# A nanobody against nucleoside 2-deoxyribosyltransferase

The binder covers a helical stretch on the surface of nucleoside 2-deoxyribosyltransferase from Pseudomonadota, where hydrophobic side chains lie among histidines, glutamines and a lysine. It is a 120-residue nanobody, and both chains are numbered sequentially, without an antibody scheme. All structures and outcomes here come from computation rather than measurement.

Target sequence: MKKVYLAGPDVFRPDSHVWGKHLQALCQQQGLIGLYPLDNEIAPAATPQQTASAIAQANMRMIAQADGVVANLEPFRGAEPDSGTVFEVGVAVALGKPVWAYFPWAGDLRQQVAHDDQGHCTQGWLVEDFSLPRNLMLACQWQGYSPTVEAAISAMAKHLLGPSDKRN

Starting design: QVKLQQSGGGLVQPGGSLRLSCAASESLLKDDVMGWYRQAPGNQRELVATIIKDGSTVYADSVKGRFTISRDNAKNTVYLQMNNLEPGDTAVYYCNLLEEIDDESLVNYWGQGTQVTVSS

A model of the two together, with the target as the first chain:
């Protein structure tokens, strides 16, 4: 059975455990196994840094086992998606694995990031103008995009399994 | 294997309430996930509510605040209380159990389905 890694800042949700089970149920409905990040499942090591290293290694191993990645790329703690999630997308792309992103549509980056008439943000840096909803390293590399996690999982299942009809 | 027996459902007017029940034939000892799905004609089956063994829940946005999933672990039964029903809630409702049989295998069980019709 095909496996998908469920990348996202979702592990930081107060209800992360049941949310993870909910996402796995959505995957199972589509004939996929959902791999949810192990951030809250790894027993603490001697130091917080060693705990973090163990989590990172376990999550990297899950990406390596996955046939694809469904990635929550909504803004997190600012205008950009979660950096850990972006890193995991980059790993999946480098491994030749399809990535299906999801986030609420909010226009391209010029519509999302405030800028002056020269295209510069409040810090004076150029806002990219490629008519893309996310940074080009993400938007040019993903297999597709959907506005919701349910739609993204369904689309990834179709990509990995071929057409699935309504009788399932 | 586990069998899921549903009860409840029927025809109600908008604003009405229904309660669905789903009893599992066996005691569930592992970390399992139970939920309710619905399927309207011509649509894919939609997950509307999830509950885990400790009673924690997740709801689809479309039913949040109107539906309540609950679980009686002693009776191996899951319930769906549906309040303030709308015509868009008309569907066949399916109980689901996703059971972990080992660390890498999940088994999916479905109830027989029950019709809920919200019509004036």
């Amino acid at each position: 059975m095909k496996k998908v890694y469920l990348a996202g800042p979702d592990v930081f949700r107060p209800d992360s455990h049941v949310w993870g089970k909910h996402l796995q149920a959505l995957c199972q409905q589509q004939g996929l196994i959902g791999l949810y990040p192990l951030d809250n499942e790894i027993a603490p090591a001697a130091t917080p840094q060693q705990t973090a290293s163990a989590i990172a290694q376990a999550n990297m191993r899950m990406i390596a086992q996955a046939d694809g990645v469904v990635a929550n790329l909504e803004p997190f703690r600012g205008a950009e998606p979660d950096s850990g999630t972006v890193f995991e997308v980059g790993v999946a792309v480098a491994l030749g694995k399809p990535v299906w992103a999801y986030f609420p549509w909010a226009g391209d980056l010029r519509q999302q990031v405030a800028h002056d008439d020269q295209g510069h943000c409040t810090q004076g840096w150029l806002v990219e103008d490629f008519s893309l909803p996310r940074n080009l390293m993400l938007a040019c590399q993903w297999q597709g995009y959907s506005p919701t996690v349910e739609a993204a999982i369904s689309a990834m299942a179709k990509h990995l399994l071929g057409p699935s009809d309504k009788r399932n | 294997q586990v069998k899921l027996q549903q009860s409840g459902g029927g025809l109600v007017q908008p604003g009405g309430s229904l309660r669905l029940s789903c009893a599992a034939s066996e005691s569930l000892l592992k970390d399992d996930v139970m939920g309710w799905y619905r399927q309207a004609p011509g649509n894919q089956r939609e997950l509307v509510a999830t509950i885990i063994k400790d009673g924690s829940t997740v709801y689809a946005d479309s039913v949040k605040g109107r539906f309540t999933i609950s679980r009686d672990n002693a009776k191996n039964t899951v319930y769906l209380q549906m309040n303030n029903l709308e015509p868009g809630d008309t569907a066949v409702y399916y109980c689901n159990l996703l059971e972990e049989i080992d660390d890498e295998s999940l088994v999916n069980y479905w109830g027989q389905g029950t019709q809920v019709t919200v019509s004036s």

At one end of the stretch, the binder's CDR2 covers target H17, V18, W19, K21 and H22, while CDR1 also meets K21. Further along, CDR3 rests against target A25 and Q28, and the framework reaches H22, L26 and Q29. Every edit is to the binder, and each variant is built on the running best, initially the starting design.

## 1. V33Y/L106N/N108T

The V33Y/L106N/N108T variant is predicted to be a far weaker binder than the running best. Binder V33 in CDR1 lies against target K21, while in CDR3, N108 meets target Q28 and L106 grazes it. The variant has no reliable pose, so its contacts are unknown. Tyrosine may crowd the lysine, but the edits' effects cannot be separated.

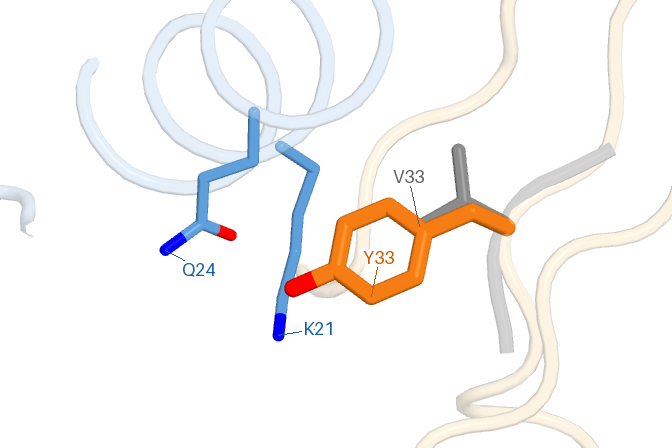
V33Y laid onto the earlier pose, with the old side chain gray, the new one orange, and target K21 and Q24 blue. These views use one predicted model apiece and draw its polar contacts as dashes; only those that persist from model to model count as bonds in the text.

## 2. V58Y

If V58Y goes ahead, the running best is expected to remain much the better binder. Binder V58 in CDR2 nestles against target V18, W19 and H22. With tyrosine, no convincing complex emerges, perhaps because the ring is too large for that space.

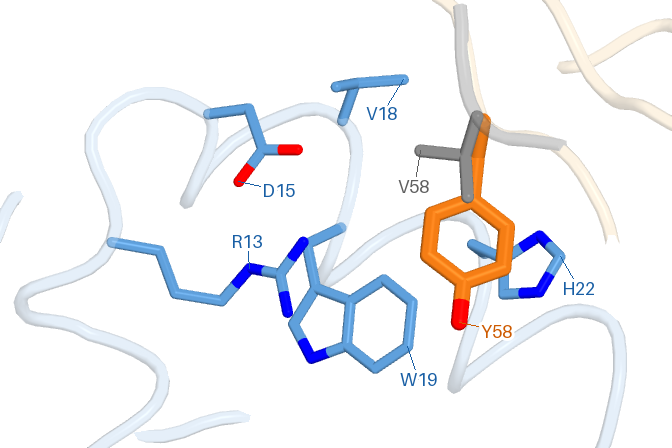
V58Y overlaid on the earlier pose, near target V18, W19 and H22.

## 3. I52V

I'd call I52V a heavy loser for predicted binding. Binder I52 in CDR2 spans target H17, V18 and K21. Valine keeps the branching and removes just one carbon, yet the binder can no longer be placed reliably. The fit here seems sensitive to exact shape.

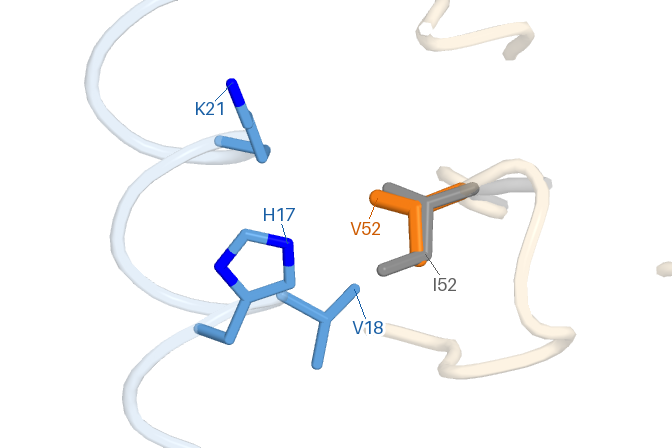
I52V on the earlier pose, beside target H17, V18 and K21.

## 4. S56D/T57F/L98I

The S56D/T57F/L98I variant is computed to bind far more weakly than the running best. In CDR2, binder S56 rests on target V18 and T57 brushes it, while L98 in CDR3 covers target A25 and Q28. No dependable pose remains. A charge beside the valine, a bulky ring or altered branching could each be responsible.

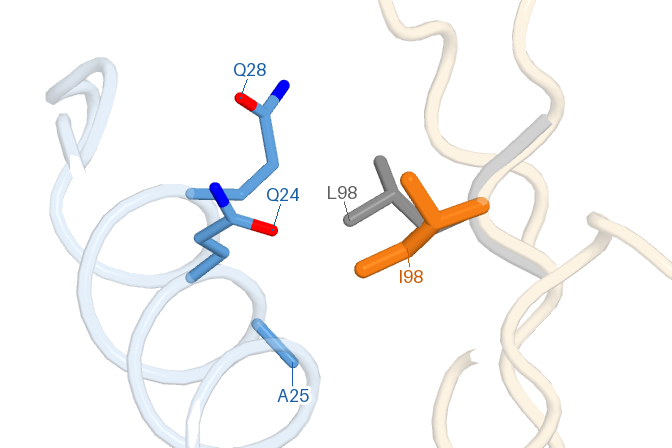
L98I on the earlier pose, with target Q24, A25 and Q28.

## 5. S56A

If S56A is made, the running best stays far ahead in predicted binding. Alanine might seem a natural replacement for binder S56 against the hydrophobic target V18, but the variant finds no settled placement. That contact does not explain why losing the hydroxyl costs so much.

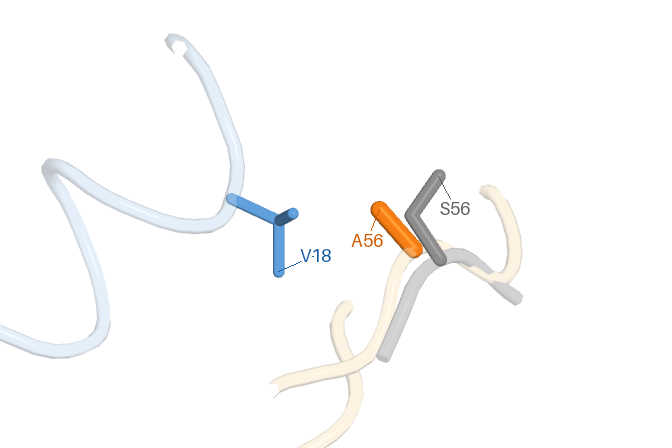
S56A superimposed on the earlier pose, next to target V18.

## 6. D31T/V33E/S56I

I'd call D31T/V33E/S56I a large loss for modelled binding. Threonine removes the charge that binder D31 in CDR1 uses for a salt bridge with target K21. Glutamate replaces the valine beside that lysine, and isoleucine adds bulk by target V18. With the pose uncertain, nothing shows that the new acid takes over the bridge, and no single edit can be blamed.

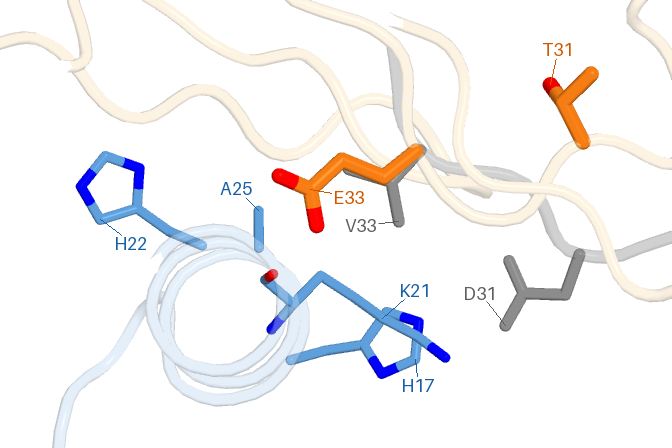
V33E and D31T on the earlier pose, near target H17, K21, H22 and A25.

## 7. D31Q

The D31Q variant is predicted to be a much weaker binder than the running best. Glutamine is polar but neutral, so it cannot keep the salt bridge to target K21, and the binder loses its defined placement. This suggests that the starting design depends on that charge pair.

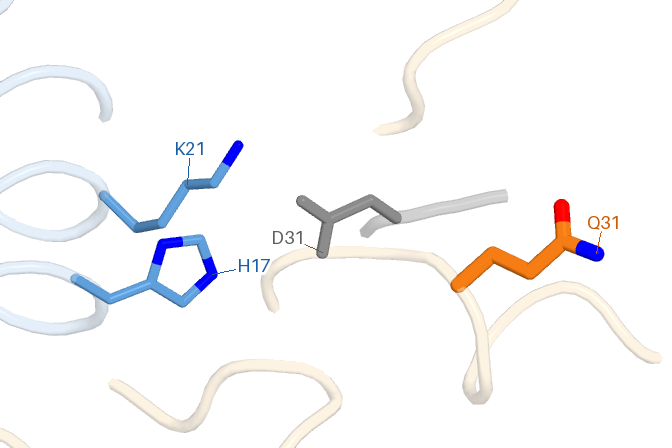
D31Q overlaid on the earlier pose, with target H17 and K21.

## 8. L98F

If L98F goes ahead, the running best is expected to be the better binder by far. Binder L98 fits against target A25 and Q28, whereas phenylalanine yields no trustworthy pose. The small alanine lets the helix approach closely, probably leaving little room for a rigid ring.

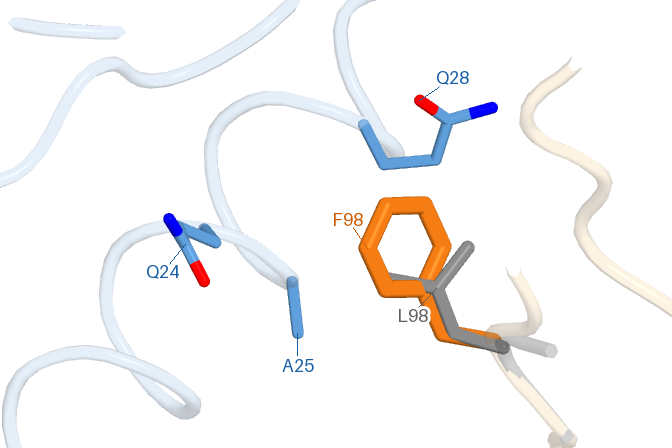
L98F on the earlier pose, facing target Q24, A25 and Q28.

## 9. L98N

I'd call L98N a loser by a wide margin for predicted binding. Asparagine roughly resembles leucine in shape but brings a polar amide to the spot facing target A25 and Q28. The placement becomes unreliable, which suggests that hydrophobic character matters here along with size.

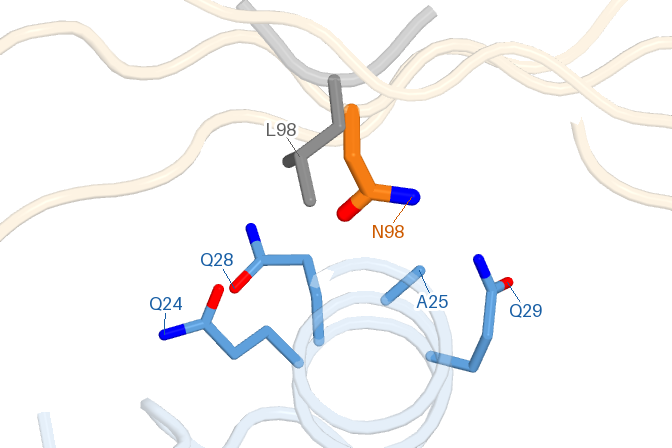
L98N with target Q24, A25, Q28 and Q29.

## 10. I52R/L98F/N108T

The I52R/L98F/N108T variant is modelled as a far weaker binder than the running best. It puts a positive charge where binder I52 meets target K21 and changes the side chains resting on target Q28. No clear pose results. L98F is already very costly alone, so little can be learned about the other edits.

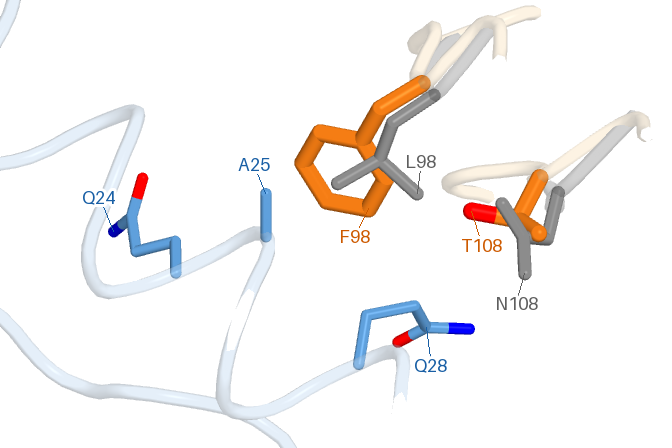
L98F and N108T on the earlier pose, beside target Q24, A25 and Q28.

## 11. N108R

If N108R is made, the running best keeps a large lead in predicted binding. Binder N108 lies against target Q28, and with arginine there is no credible placement. The long, charged side chain may be hard to accommodate beside the helix. The starting design remains the running best.

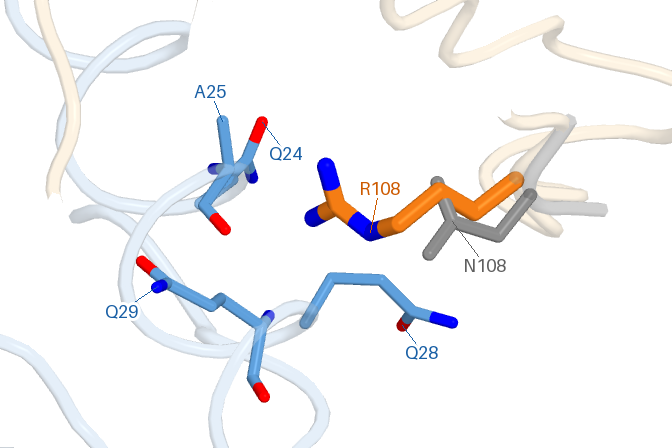
N108R laid over the earlier pose, near target A25, Q28 and Q29.

## 12. L106T

I'd call L106T a winner for predicted binding, and it is carried forward. Binder position 106 only grazes target Q28, whether as leucine or threonine. Elsewhere, binder E100 gains a salt bridge with target K21. The smaller, more polar residue may therefore act indirectly, by changing how CDR3 sits.

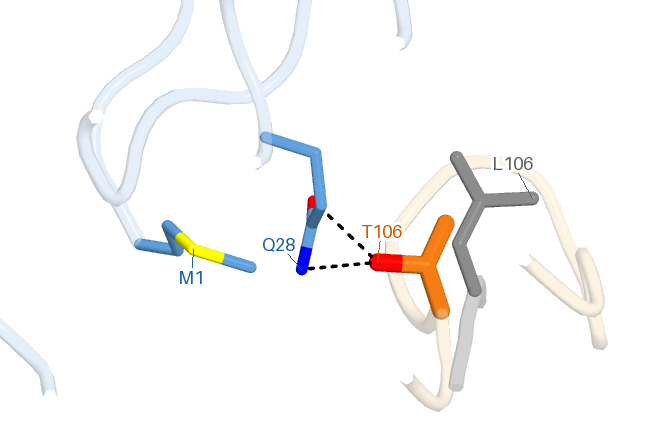
L106T with target M1 and Q28.

## 13. L98R/D103Y/N108F

The L98R/D103Y/N108F variant is predicted to bind far more weakly than the running best. Beforehand, binder L98 covers target A25 and Q28, D103 has no steady partner on the target, and N108 now only brushes target Q28. Afterwards the pose is unresolved. Arginine at a hydrophobic contact is a plausible cause, though it is not tested alone.

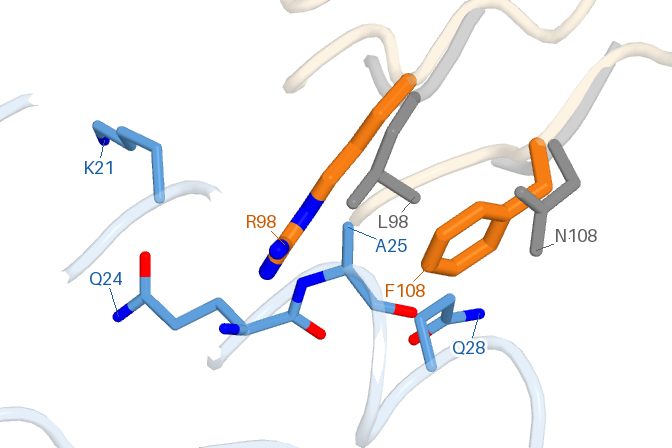
L98R and N108F on the earlier pose, with target K21, Q24, A25 and Q28.

## 14. I52L

If I52L goes ahead, the running best is expected to remain far stronger. Binder I52 now lies against target V18 and K21. Leucine has the same volume but branches one carbon further out, and it gives no reliable pose. In these surroundings, hydrophobicity alone appears insufficient.

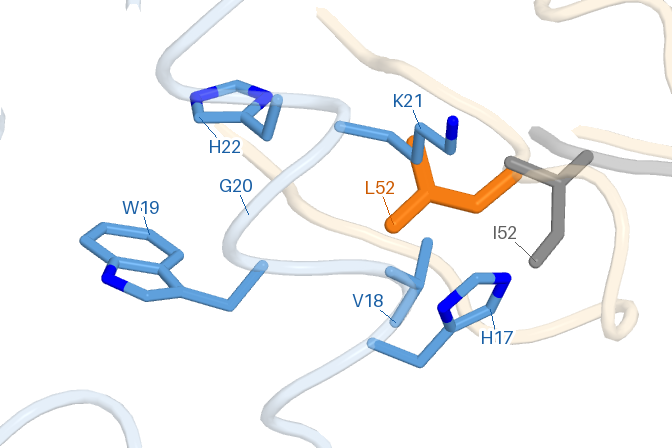
I52L overlaid on the earlier pose, along target H17 through H22.

## 15. T57A

I'd call T57A a winner for computed binding, and it joins L106T in the running best. Binder position 57 makes only glancing contact with target V18 before and after, so the contacts do not explain the gain. A smaller side chain might let CDR2 settle more easily.

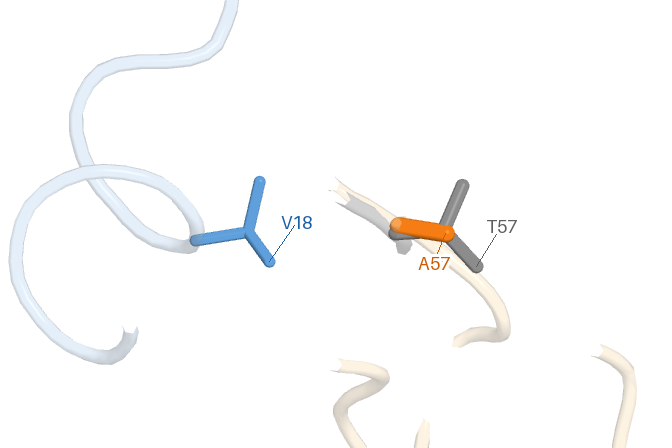
T57A beside target V18.

## 16. I52L

The I52L variant, now built with A57 present, is predicted to be a far weaker binder than the running best. Binder I52 still rests on target V18 and K21, and leucine again leaves the placement uncertain. Trimming position 57 is apparently not enough to accommodate it.

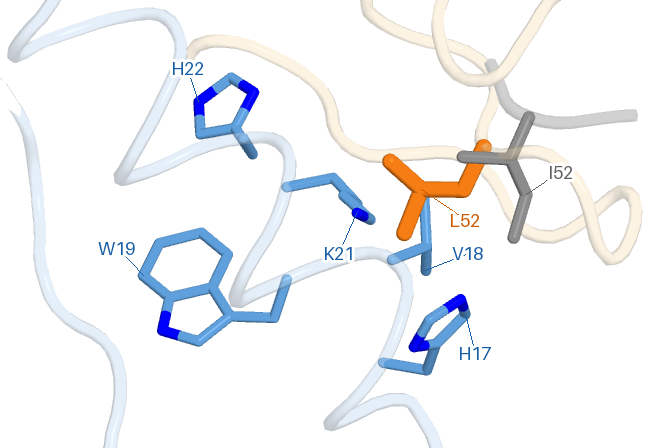
I52L on the earlier pose, near target H17, V18, W19, K21 and H22.

## 17. I52L/V58A/N108P

If I52L/V58A/N108P goes ahead, the running best is predicted to be outperformed, so all three edits are carried forward. Each position keeps its partners: binder L52 lies against target V18 and K21, A58 meets target V18, W19 and H22, and P108 skims target Q28. Framework K64 also comes close to target R13, a pairing of like charges that is unlikely to help.

Leucine is very costly alone, so one or both companion edits seem to change what fits at position 52. Alanine could give CDR2 room to shift, and proline could stiffen the end of CDR3, but neither is isolated.

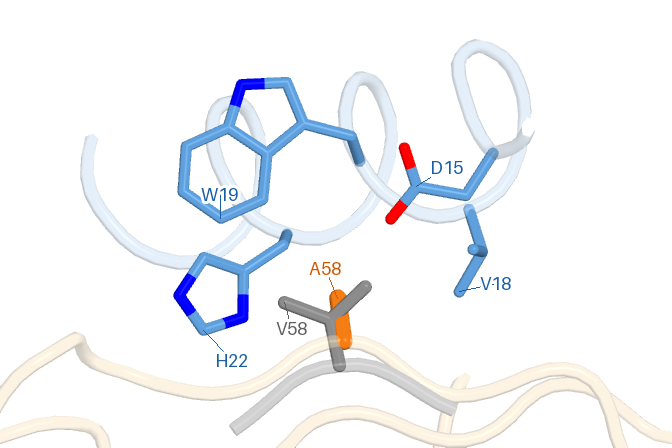
V58A with target D15, V18, W19 and H22.

## The resulting design

The best design overall carries I52L/T57A/V58A/L106T/N108P. It is predicted to bind far better than the start, and its interface is modelled with confidence.

Final sequence: QVKLQQSGGGLVQPGGSLRLSCAASESLLKDDVMGWYRQAPGNQRELVATILKDGSAAYADSVKGRFTISRDNAKNTVYLQMNNLEPGDTAVYYCNLLEEIDDESTVPYWGQGTQVTVSS

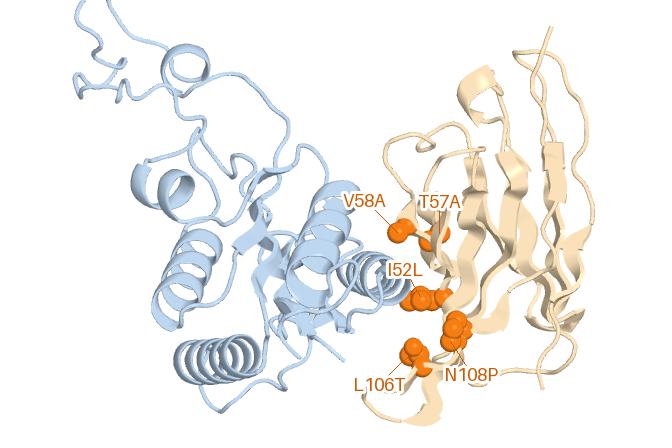
The final complex, with the target pale blue, the binder pale orange and the side chains that differ from the start as orange spheres.

In this model, binder Q44 hydrogen-bonds to target S154, and binder E104 forms a salt bridge with target K3. The earlier bridges from binder D31 and E100 to target K21 are no longer among the main contacts.

## What this target wants

The predictions favor compact, mostly aliphatic side chains along the helix. Binder V33, L52, S56 and A58 cover the patch formed by target V18, W19, K21 and H22, and binder T50 hydrogen-bonds to that histidine. Binder L47 and L98 cover the area around target A25, while Y37 and the backbone hydrogen bond of R45 hold target Q29. The framework contacts and T50 are untested by edits.

The favored choices are leucine at binder position 98, serine at 56, alanine at 57, a small side chain at 58 and threonine at 106. Position 52 prefers isoleucine unless leucine arrives with V58A/N108P. Both gains from single edits come at positions that scarcely reach the target.

The predictions argue against aromatic rings at binder positions 58 and 98, a polar amide at 98, arginine at 108 and, at least in the starting design, shortening I52 or neutralizing D31.